Interviewer: The target is a DUF1292 domain-containing protein from Gorillibacterium: MSQYSREDIVAISLVKEAVGEEVVLIDQEGVSSTYQLLAEFSVAGVAYAIIQNEEMSKNDEVDVFHILQQEDGSLELESVDDDGEWEDIAELYDELTTTFEE

The starting binder is a nanobody, numbered sequentially along its chain: QVQLQESGGGLVQAGGSLRLSCAASGTLRGFSIMGWYRQAPGKERELVAGITSDGSTNYADSVKGRFTISRDNAKNTVYLQMNSLKPEDTAVYYCAVARFRPSDDKIGLAYWGQGTQVTVSS

In silico complex, binder last:
Amino acid sequence: MSQYSREDIVAISLVKEAVGEEVVLIDQEGVSSTYQLLAEFSVAGVAYAIIQNEEMSKNDEVDVFHILQQEDGSLELESVDDDGEWEDIAELYDELTTTFEE
Amino acid sequence: QVQLQESGGGLVQAGGSLRLSCAASGTLRGFSIMGWYRQAPGKERELVAGITSDGSTNYADSVKGRFTISRDNAKNTVYLQMNSLKPEDTAVYYCAVARFRPSDDKIGLAYWGQGTQVTVSS
């Protein structure tokens, strides 16, 4: 059984309020990569964002990021490096987007 | 909260000059890169010029020698000096900033201004 249940999920809007539904990441050369924000939620006090670019959409794939809020109110997105955590959150998102409970 | 306010756009004849400014509120000094991007109708947004916190610059090939990016940390402002303007430079110009985390020191979430129109007439 998953570490988490749907009852532990709290919808949030931190990224959406800061930058909107189109999330852009910029590297040290100024190269931009554009993603759609599919979801954001908190689980057990940890905030996550689910993002997807066009190639991921074609492959029915998503990526999972931590949302970190700085003291000045700015946000940072950090890769979820732990594979188990990444898989658990991705699976939780997949369950949220499928309506097989009722 | 990070807020960006762009100014300096407008209509100019080919061969002319404009200077764009982007003033940031909040802690711009903590940002790792600041840049100017542009989007012409029907095209994707493209990098025009970027400047890192250590002063390194990067320019699109199409603007090298004509555009200069600079920043004034005391004023929390980044500038784009655009000389020898061409009709092909017509676009909405956006200012953007990003901060890199130590654990992911090469990429960061971008914050954007609302954009300023630059129109270069022939």
């Amino acid at each position: 059984m998953s570490q988490y249940s749907r009852e532990d999920i709290v919808a949030i809007s931190l990224v959406k309020e800061a930058v909107g539904e189109e999330v852009v990441l910029i590297d040290q050369e100024g190269v931009s990569s554009t993603y759609q924000l599919l979801a954001e939620f908190s689980v057990a006090g940890v905030a996550y964002a689910i993002i997807q670019n066009e190639e991921m959409s074609k492959n029915d794939e998503v990526d999972v990021f931590h949302i970190l809020q700085q003291e000045d109110g700015s946000l940072e997105l950090e890769s979820v490096d732990d594979d188990g955590e990444w898989e658990d959150i991705a699976e939780l998102y997949d369950e949220l987007t499928t309506t097989f409970e009722e | 909260q990070v807020q960006l306010q762009e100014s300096g756009g407008g209509l100019v004849q080919a061969g002319g000059s404009l200077r764009l400014s982007c003033a940031a509120s909040g802690t711009l000094r903590g940002f790792s890169i600041m840049g100017w991007y542009r989007q012409a109708p029907g095209k994707e947004r493209e990098l025009v010029a970027g400047i890192t916190s250590d002063g390194s610059t990067n320019y699109a090939d199409s603007v090298k020698g004509r555009f200069t990016i600079s920043r004034d940390n005391a004023k929390n402002t980044v500038y784009l000096q655009m000389n020898s303007l061409k009709p092909e430079d017509t676009a909405v110009y956006y200012c953007a900033v990003a901060r890199f985390r130590p654990s992911d020191d090469k990429i960061g979430l971008a914050y954007w201004g609302q954009g300023t129109q630059v129109t270069v007439s022939s």

Where do they meet?

Designer: Along an exposed strand edge. The binder's CDR3 pairs its backbone with target V24, I26 and Q28, while binder L109 sits among the target's hydrophobic V19, L25, L75 and L77. Nearby lies an acidic stretch, target D72, E76 and E78. All structures and binding changes here are computed, not observed.

Interviewer: Starting from that baseline, any binding penalty from the binder swaps A98->L + F100->Y + D105->T?

Designer: Yes, a large predicted penalty, with no reliable pose. In this CDR3 loop, A98 grazed target I26, F100 lay against target D27 and Q28, and D105 brushed that Q28. Extra bulk may crowd the strand, but the culprit is unclear.

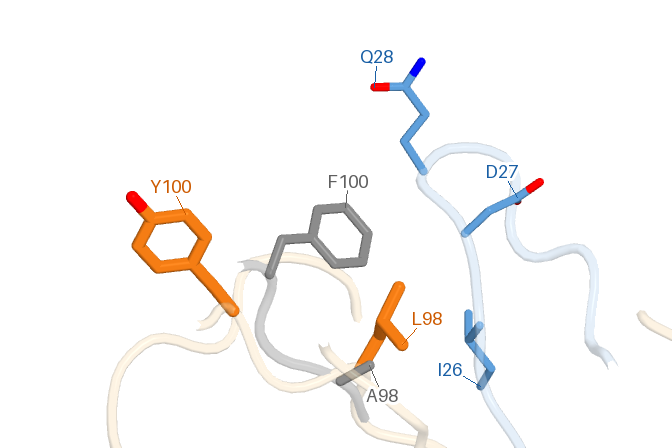
F100->Y and A98->L overlaid on the earlier pose near target I26, D27 and Q28, with old side chains gray, new ones orange and target residues blue. In every panel, a dashed line is a polar contact in that particular model; only those that persist from model to model count as bonds in the text.

Interviewer: Is it true that S103->I + L109->R would leave binding unaffected?

Designer: No, predicted binding drops sharply, and no convincing pose emerges. Isoleucine cannot replace S103's hydrogen bond to target E78. Arginine brings a charge to L109's hydrophobic seat, where burying it is probably costly.

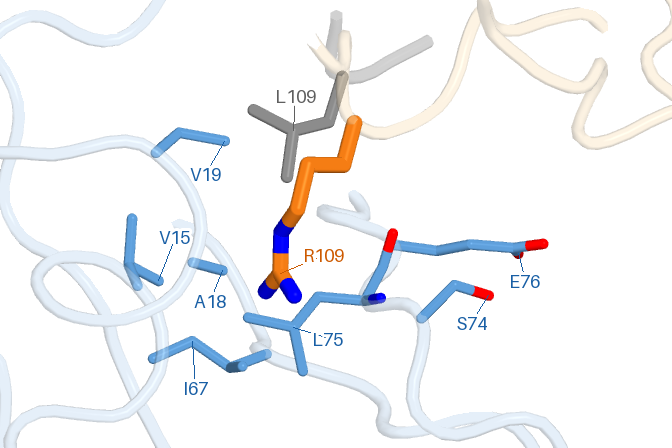
L109->R overlaid on the earlier pose near target A18, V19 and L75.

Interviewer: Suppose someone swapped in I33->L + D104->S + K106->N. An upgrade?

Designer: No, a predicted downgrade. In CDR1, L33 gives up packing on target Q28. In CDR3, S104 only skims the surface, while N106 keeps its backbone bond to that Q28 and adds further contact. Those mixed changes don't clearly explain the decline.

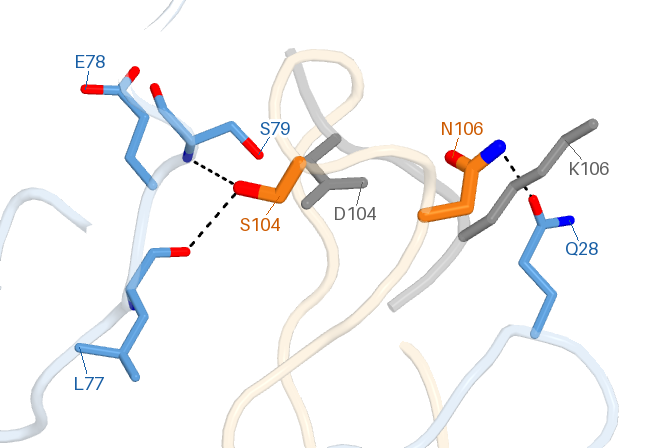
K106->N and D104->S with target Q28, L77, E78 and S79.

Interviewer: Is binding diminished in the T52->Y + R101->N + S103->G variant?

Designer: No, it is predicted to improve, making this the new baseline. Y52 in CDR2 now hydrogen-bonds to the backbone of target Q28. N101 trades arginine's salt bridges with target E76 and E78 for a bond to target L77's backbone. G103 loses serine's bond, but binder D105 gains one to target S79. Those salt bridges seem dispensable, perhaps because water competes for exposed charges.

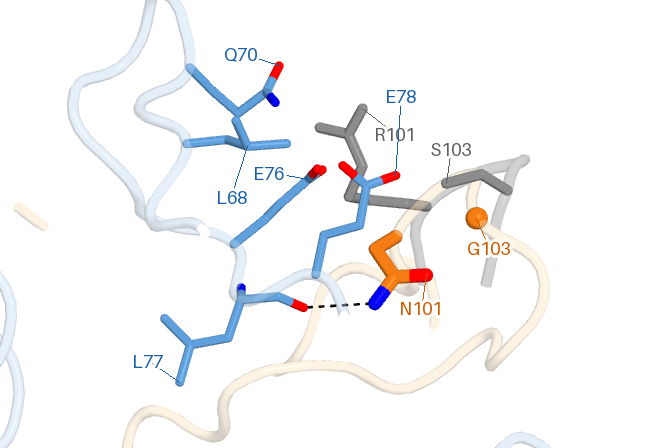
R101->N and S103->G beside target E76, L77 and E78.

Interviewer: Does Y52->F + N101->F cost us anything?

Designer: Yes, some modelled binding is lost. F52 rests on target Q28 and E29, and F101 on target L68, E76 and E78. Neither side chain can hydrogen-bond to the backbone as its predecessor did, and rings against acidic surface may be poor compensation.

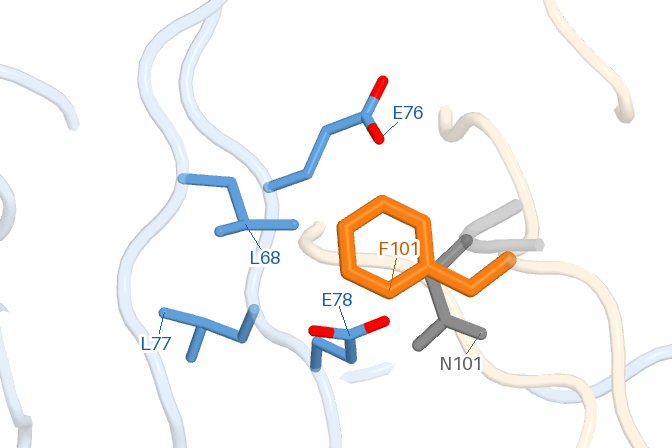
N101->F beside target L68, E76, L77 and E78.

Interviewer: Any binding benefit from A98->I + I107->V + L109->T?

Designer: None. It's a major predicted liability, leaving no dependable pose. A98 touched target I26, I107 covered target L25, D27 and F65, and L109 filled the hydrophobic patch. Shorter valine and polar threonine may underfill that surface, or I98 may crowd it.

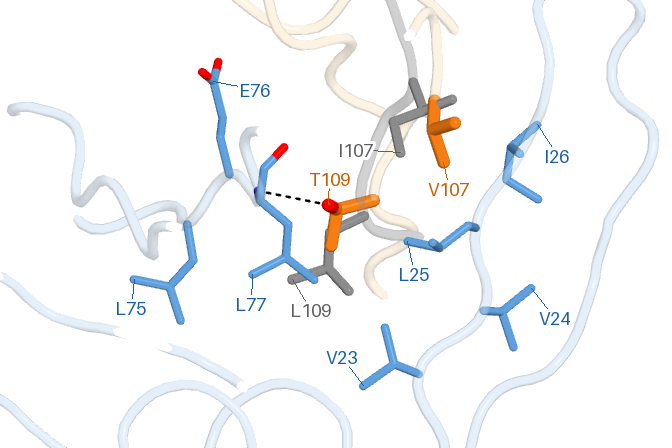
L109->T and I107->V near target L25, I26, L75 and L77.

Interviewer: Is there a penalty for L28->S + N101->P?

Designer: None; it's a predicted bonus, and the baseline moves here. Binder position 28 had no lasting contact, but as serine it makes a backbone hydrogen bond to target D72, which its CDR1 neighbors T27 and R29 also engage. P101 trades the bond to target L77 for packing on target E78, and may stiffen CDR3.

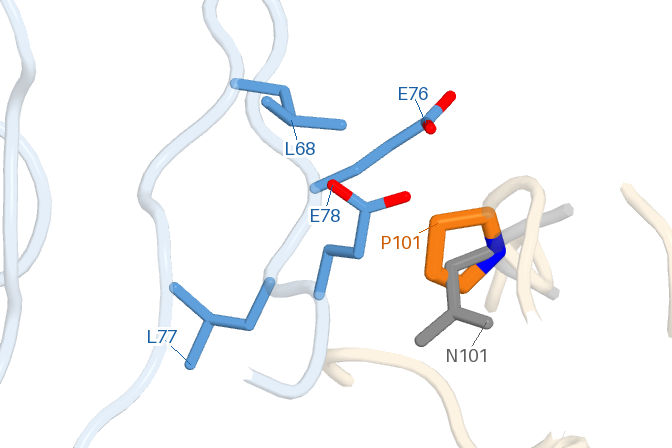
N101->P beside target L68, E76, L77 and E78.

Interviewer: Would A98->Y + F100->R leave binding unaffected?

Designer: No, computed binding falls steeply, without a trustworthy pose. Tyrosine is far larger than the alanine beside target I26, and flexible arginine replaces a flat ring against target D27 and Q28. Either could disturb the fit.

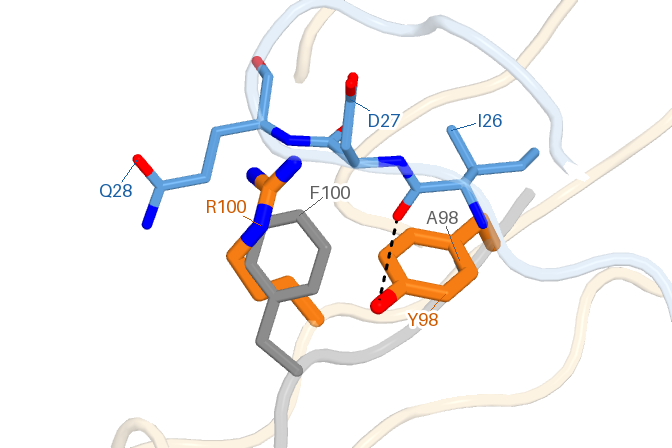
F100->R and A98->Y overlaid on the earlier pose near target I26, D27 and Q28.

Interviewer: Suppose we take T27->E + Y52->D + P101->V. Is that an upgrade?

Designer: No, more of a wash in the predictions, so the baseline stays. Binder E27 replaces a hydrogen bond to target D72 with a nearby like charge. D52 still bonds to target Q28, V101 spreads across target L68, E76 and E78, and binder R99 regains a salt bridge to target D72. Gains and losses may cancel.

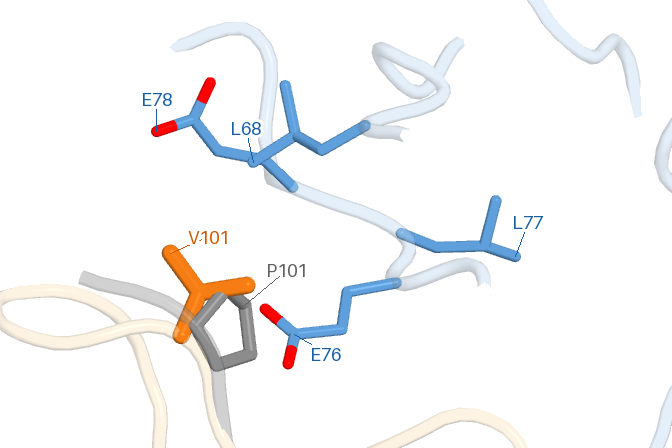
P101->V beside target L68, E76, L77 and E78.

Interviewer: Is binding diminished with R29->Y + A110->L?

Designer: Yes, greatly, by prediction. Binder Y29 still lies on target Q70 and D72 but cannot keep arginine's salt bridge to target E76. L110 retains alanine's contacts with target V24 and I26, yet framework Y37 and L47 lose theirs around target I26 and G30. The larger leucine might wedge the framework away.

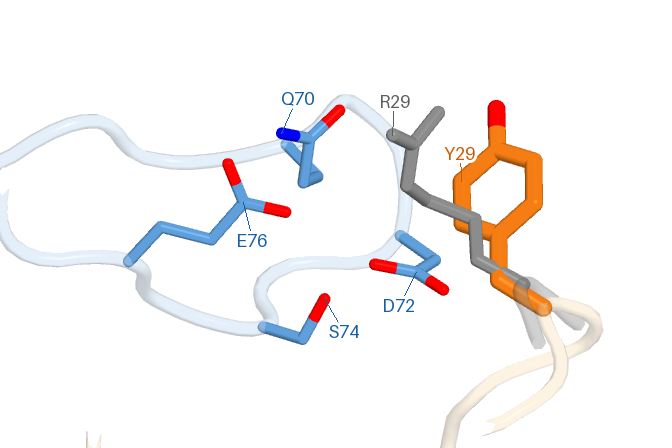
R29->Y near target Q70, D72, S74 and E76.

Interviewer: Does I107->Y + Y111->W cost any binding?

Designer: Yes, a loss is predicted. Y107 keeps touching target L25 and reaches target D27. W111 loses packing on target V19 and the bond to target L75's backbone, merely resting against L75. Binder K106 also loses its backbone pairing, suggesting that the bigger rings unsettle the strand.

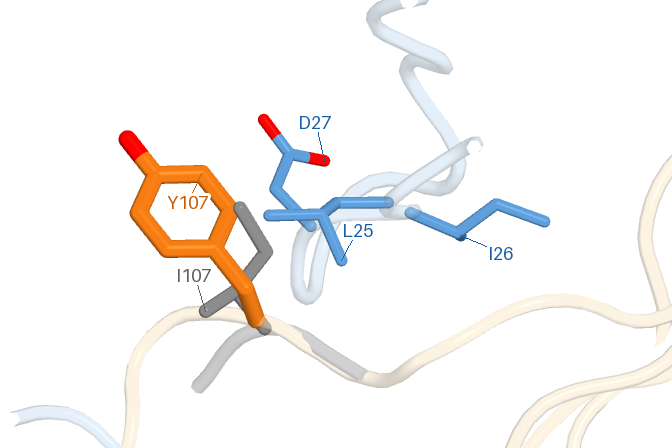
I107->Y beside target L25, I26 and D27.

Interviewer: Any benefit from Y52->I + D105->Q?

Designer: Yes, a predicted benefit, and this becomes the baseline. I52 stays against target Q28 without tyrosine's hydrogen bond. D105 sat near the like-charged target D81. Neutral, longer Q105 removes that repulsion, keeps bonding to target S79, and reaches target E78 and the backbone of target L77 and S79. That plausibly drives the gain, though the swaps aren't separated.

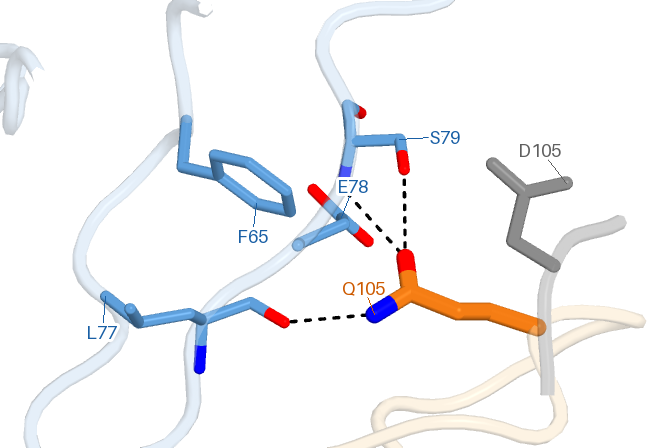
D105->Q beside target F65, L77, E78 and S79.

Interviewer: Any penalty from N58->L + F100->R?

Designer: Yes, a heavy one in the model. L58 in CDR2 cannot make asparagine's hydrogen bond to target E29's backbone and loses steady contact. R100 shifts from target D27 and Q28 to E29 and G30, with no salt bridge despite the acids nearby.

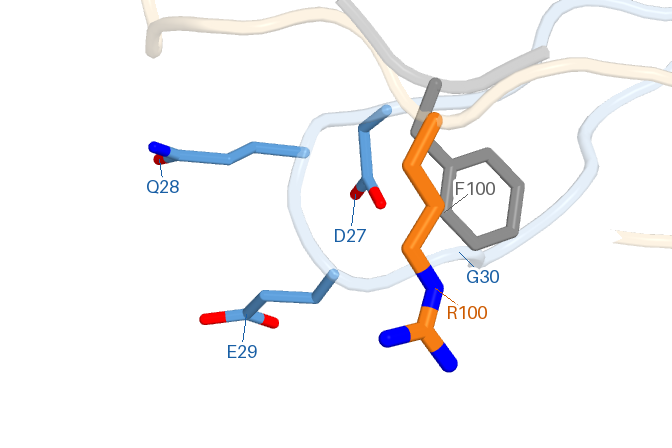
F100->R near target D27, Q28, E29 and G30, with the old binder overlaid on the new pose.

Interviewer: Is it true that R29->K + F100->H makes no difference?

Designer: No, binding is expected to drop a long way. Binder K29 keeps the charge but loses arginine's hydrogen bond to target Q70. H100 leaves target D27 and Q28 to bond with target E76, while binder P101 moves onto target D27. The loop appears to rearrange, hinting that phenylalanine helps position it.

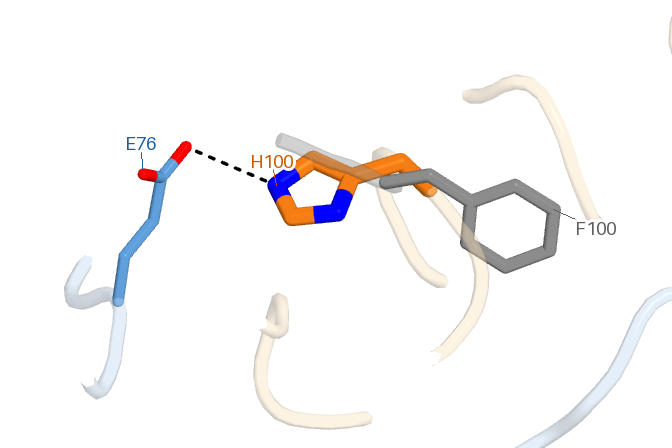
F100->H near target E76, with the old binder overlaid on the new pose.

Interviewer: Suppose someone tried A98->V + I107->H. Would that be an upgrade?

Designer: No, a large predicted downgrade. V98 presses closer to target I26. H107 keeps target L25 but leaves I26 and D27 for target F65 and a hydrogen bond to target S79. Binder I33 and I52 lose packing too, so the new bond may come at the expense of the wider fit.

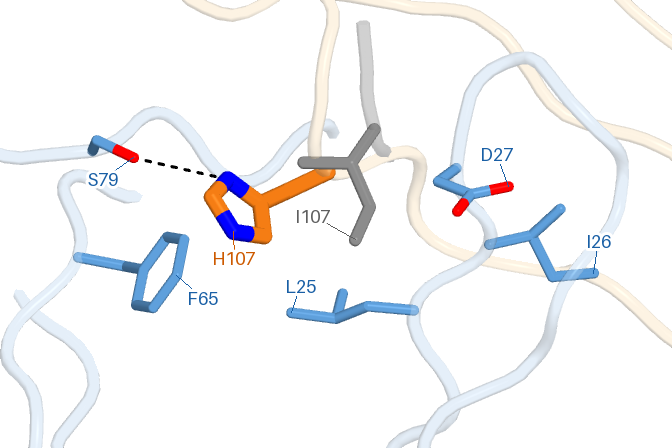
I107->H among target L25, I26, D27, F65 and S79.

Interviewer: Is binding diminished in the S28->Q + R99->S variant?

Designer: No, predicted binding is about the same, and the baseline stands. Binder position 28 only grazes target D72 either way. S99 still touches target E76 but loses arginine's hydrogen bond to target S74, which suggests that bond contributes little.

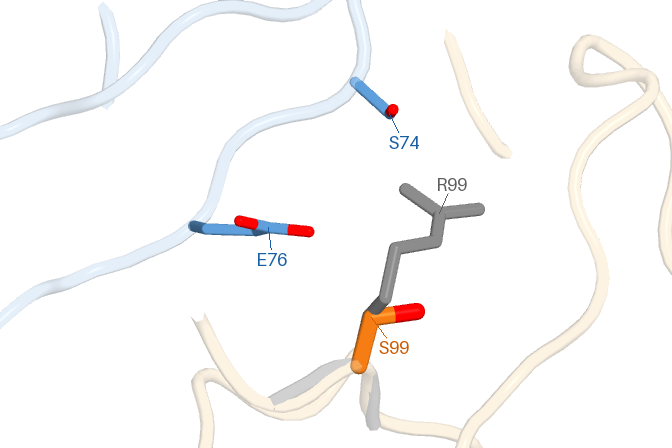
R99->S beside target S74 and E76.

Interviewer: Which design comes out best?

Designer: The one from round twelve, carrying L28->S + T52->I + R101->P + S103->G + D105->Q. It has a confident modelled interface and is predicted to bind far better than the start: QVQLQESGGGLVQAGGSLRLSCAASGTSRGFSIMGWYRQAPGKERELVAGIISDGSTNYADSVKGRFTISRDNAKNTVYLQMNSLKPEDTAVYYCAVARFPPGDQKIGLAYWGQGTQVTVSS

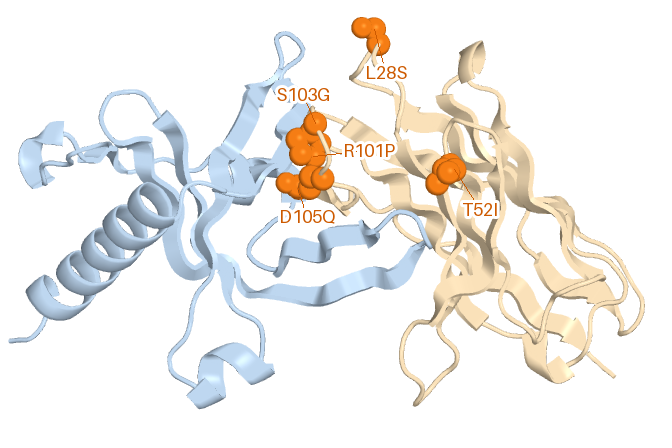
The final complex, with the target pale blue, the binder pale orange and the changed side chains as orange spheres.

Interviewer: So what does this target want from a binder?

Designer: The predictions favor backbone pairing from binder K106, G108 and A110 to target Q28, I26 and V24. Around it, they favor aliphatic I107 over target L25, L109 and Y111 at the hydrophobic patch by target V19 and L75, and F100 against target D27 and Q28. Small alanines suit binder 98 and 110, while binder R29, Y37 and N58 supply flanking hydrogen bonds.

Near target E78 and S79, neutral side chains fare well: proline at binder 101 and glutamine at 105. The acidic surface doesn't seem to demand positive charge, and binder 28, 52 and 99 look fairly tolerant. Designs fare worse when they enlarge 98 or 110, replace F100 or I107, or make 109 polar. Every swap came with others, though, so these preferences remain inferences.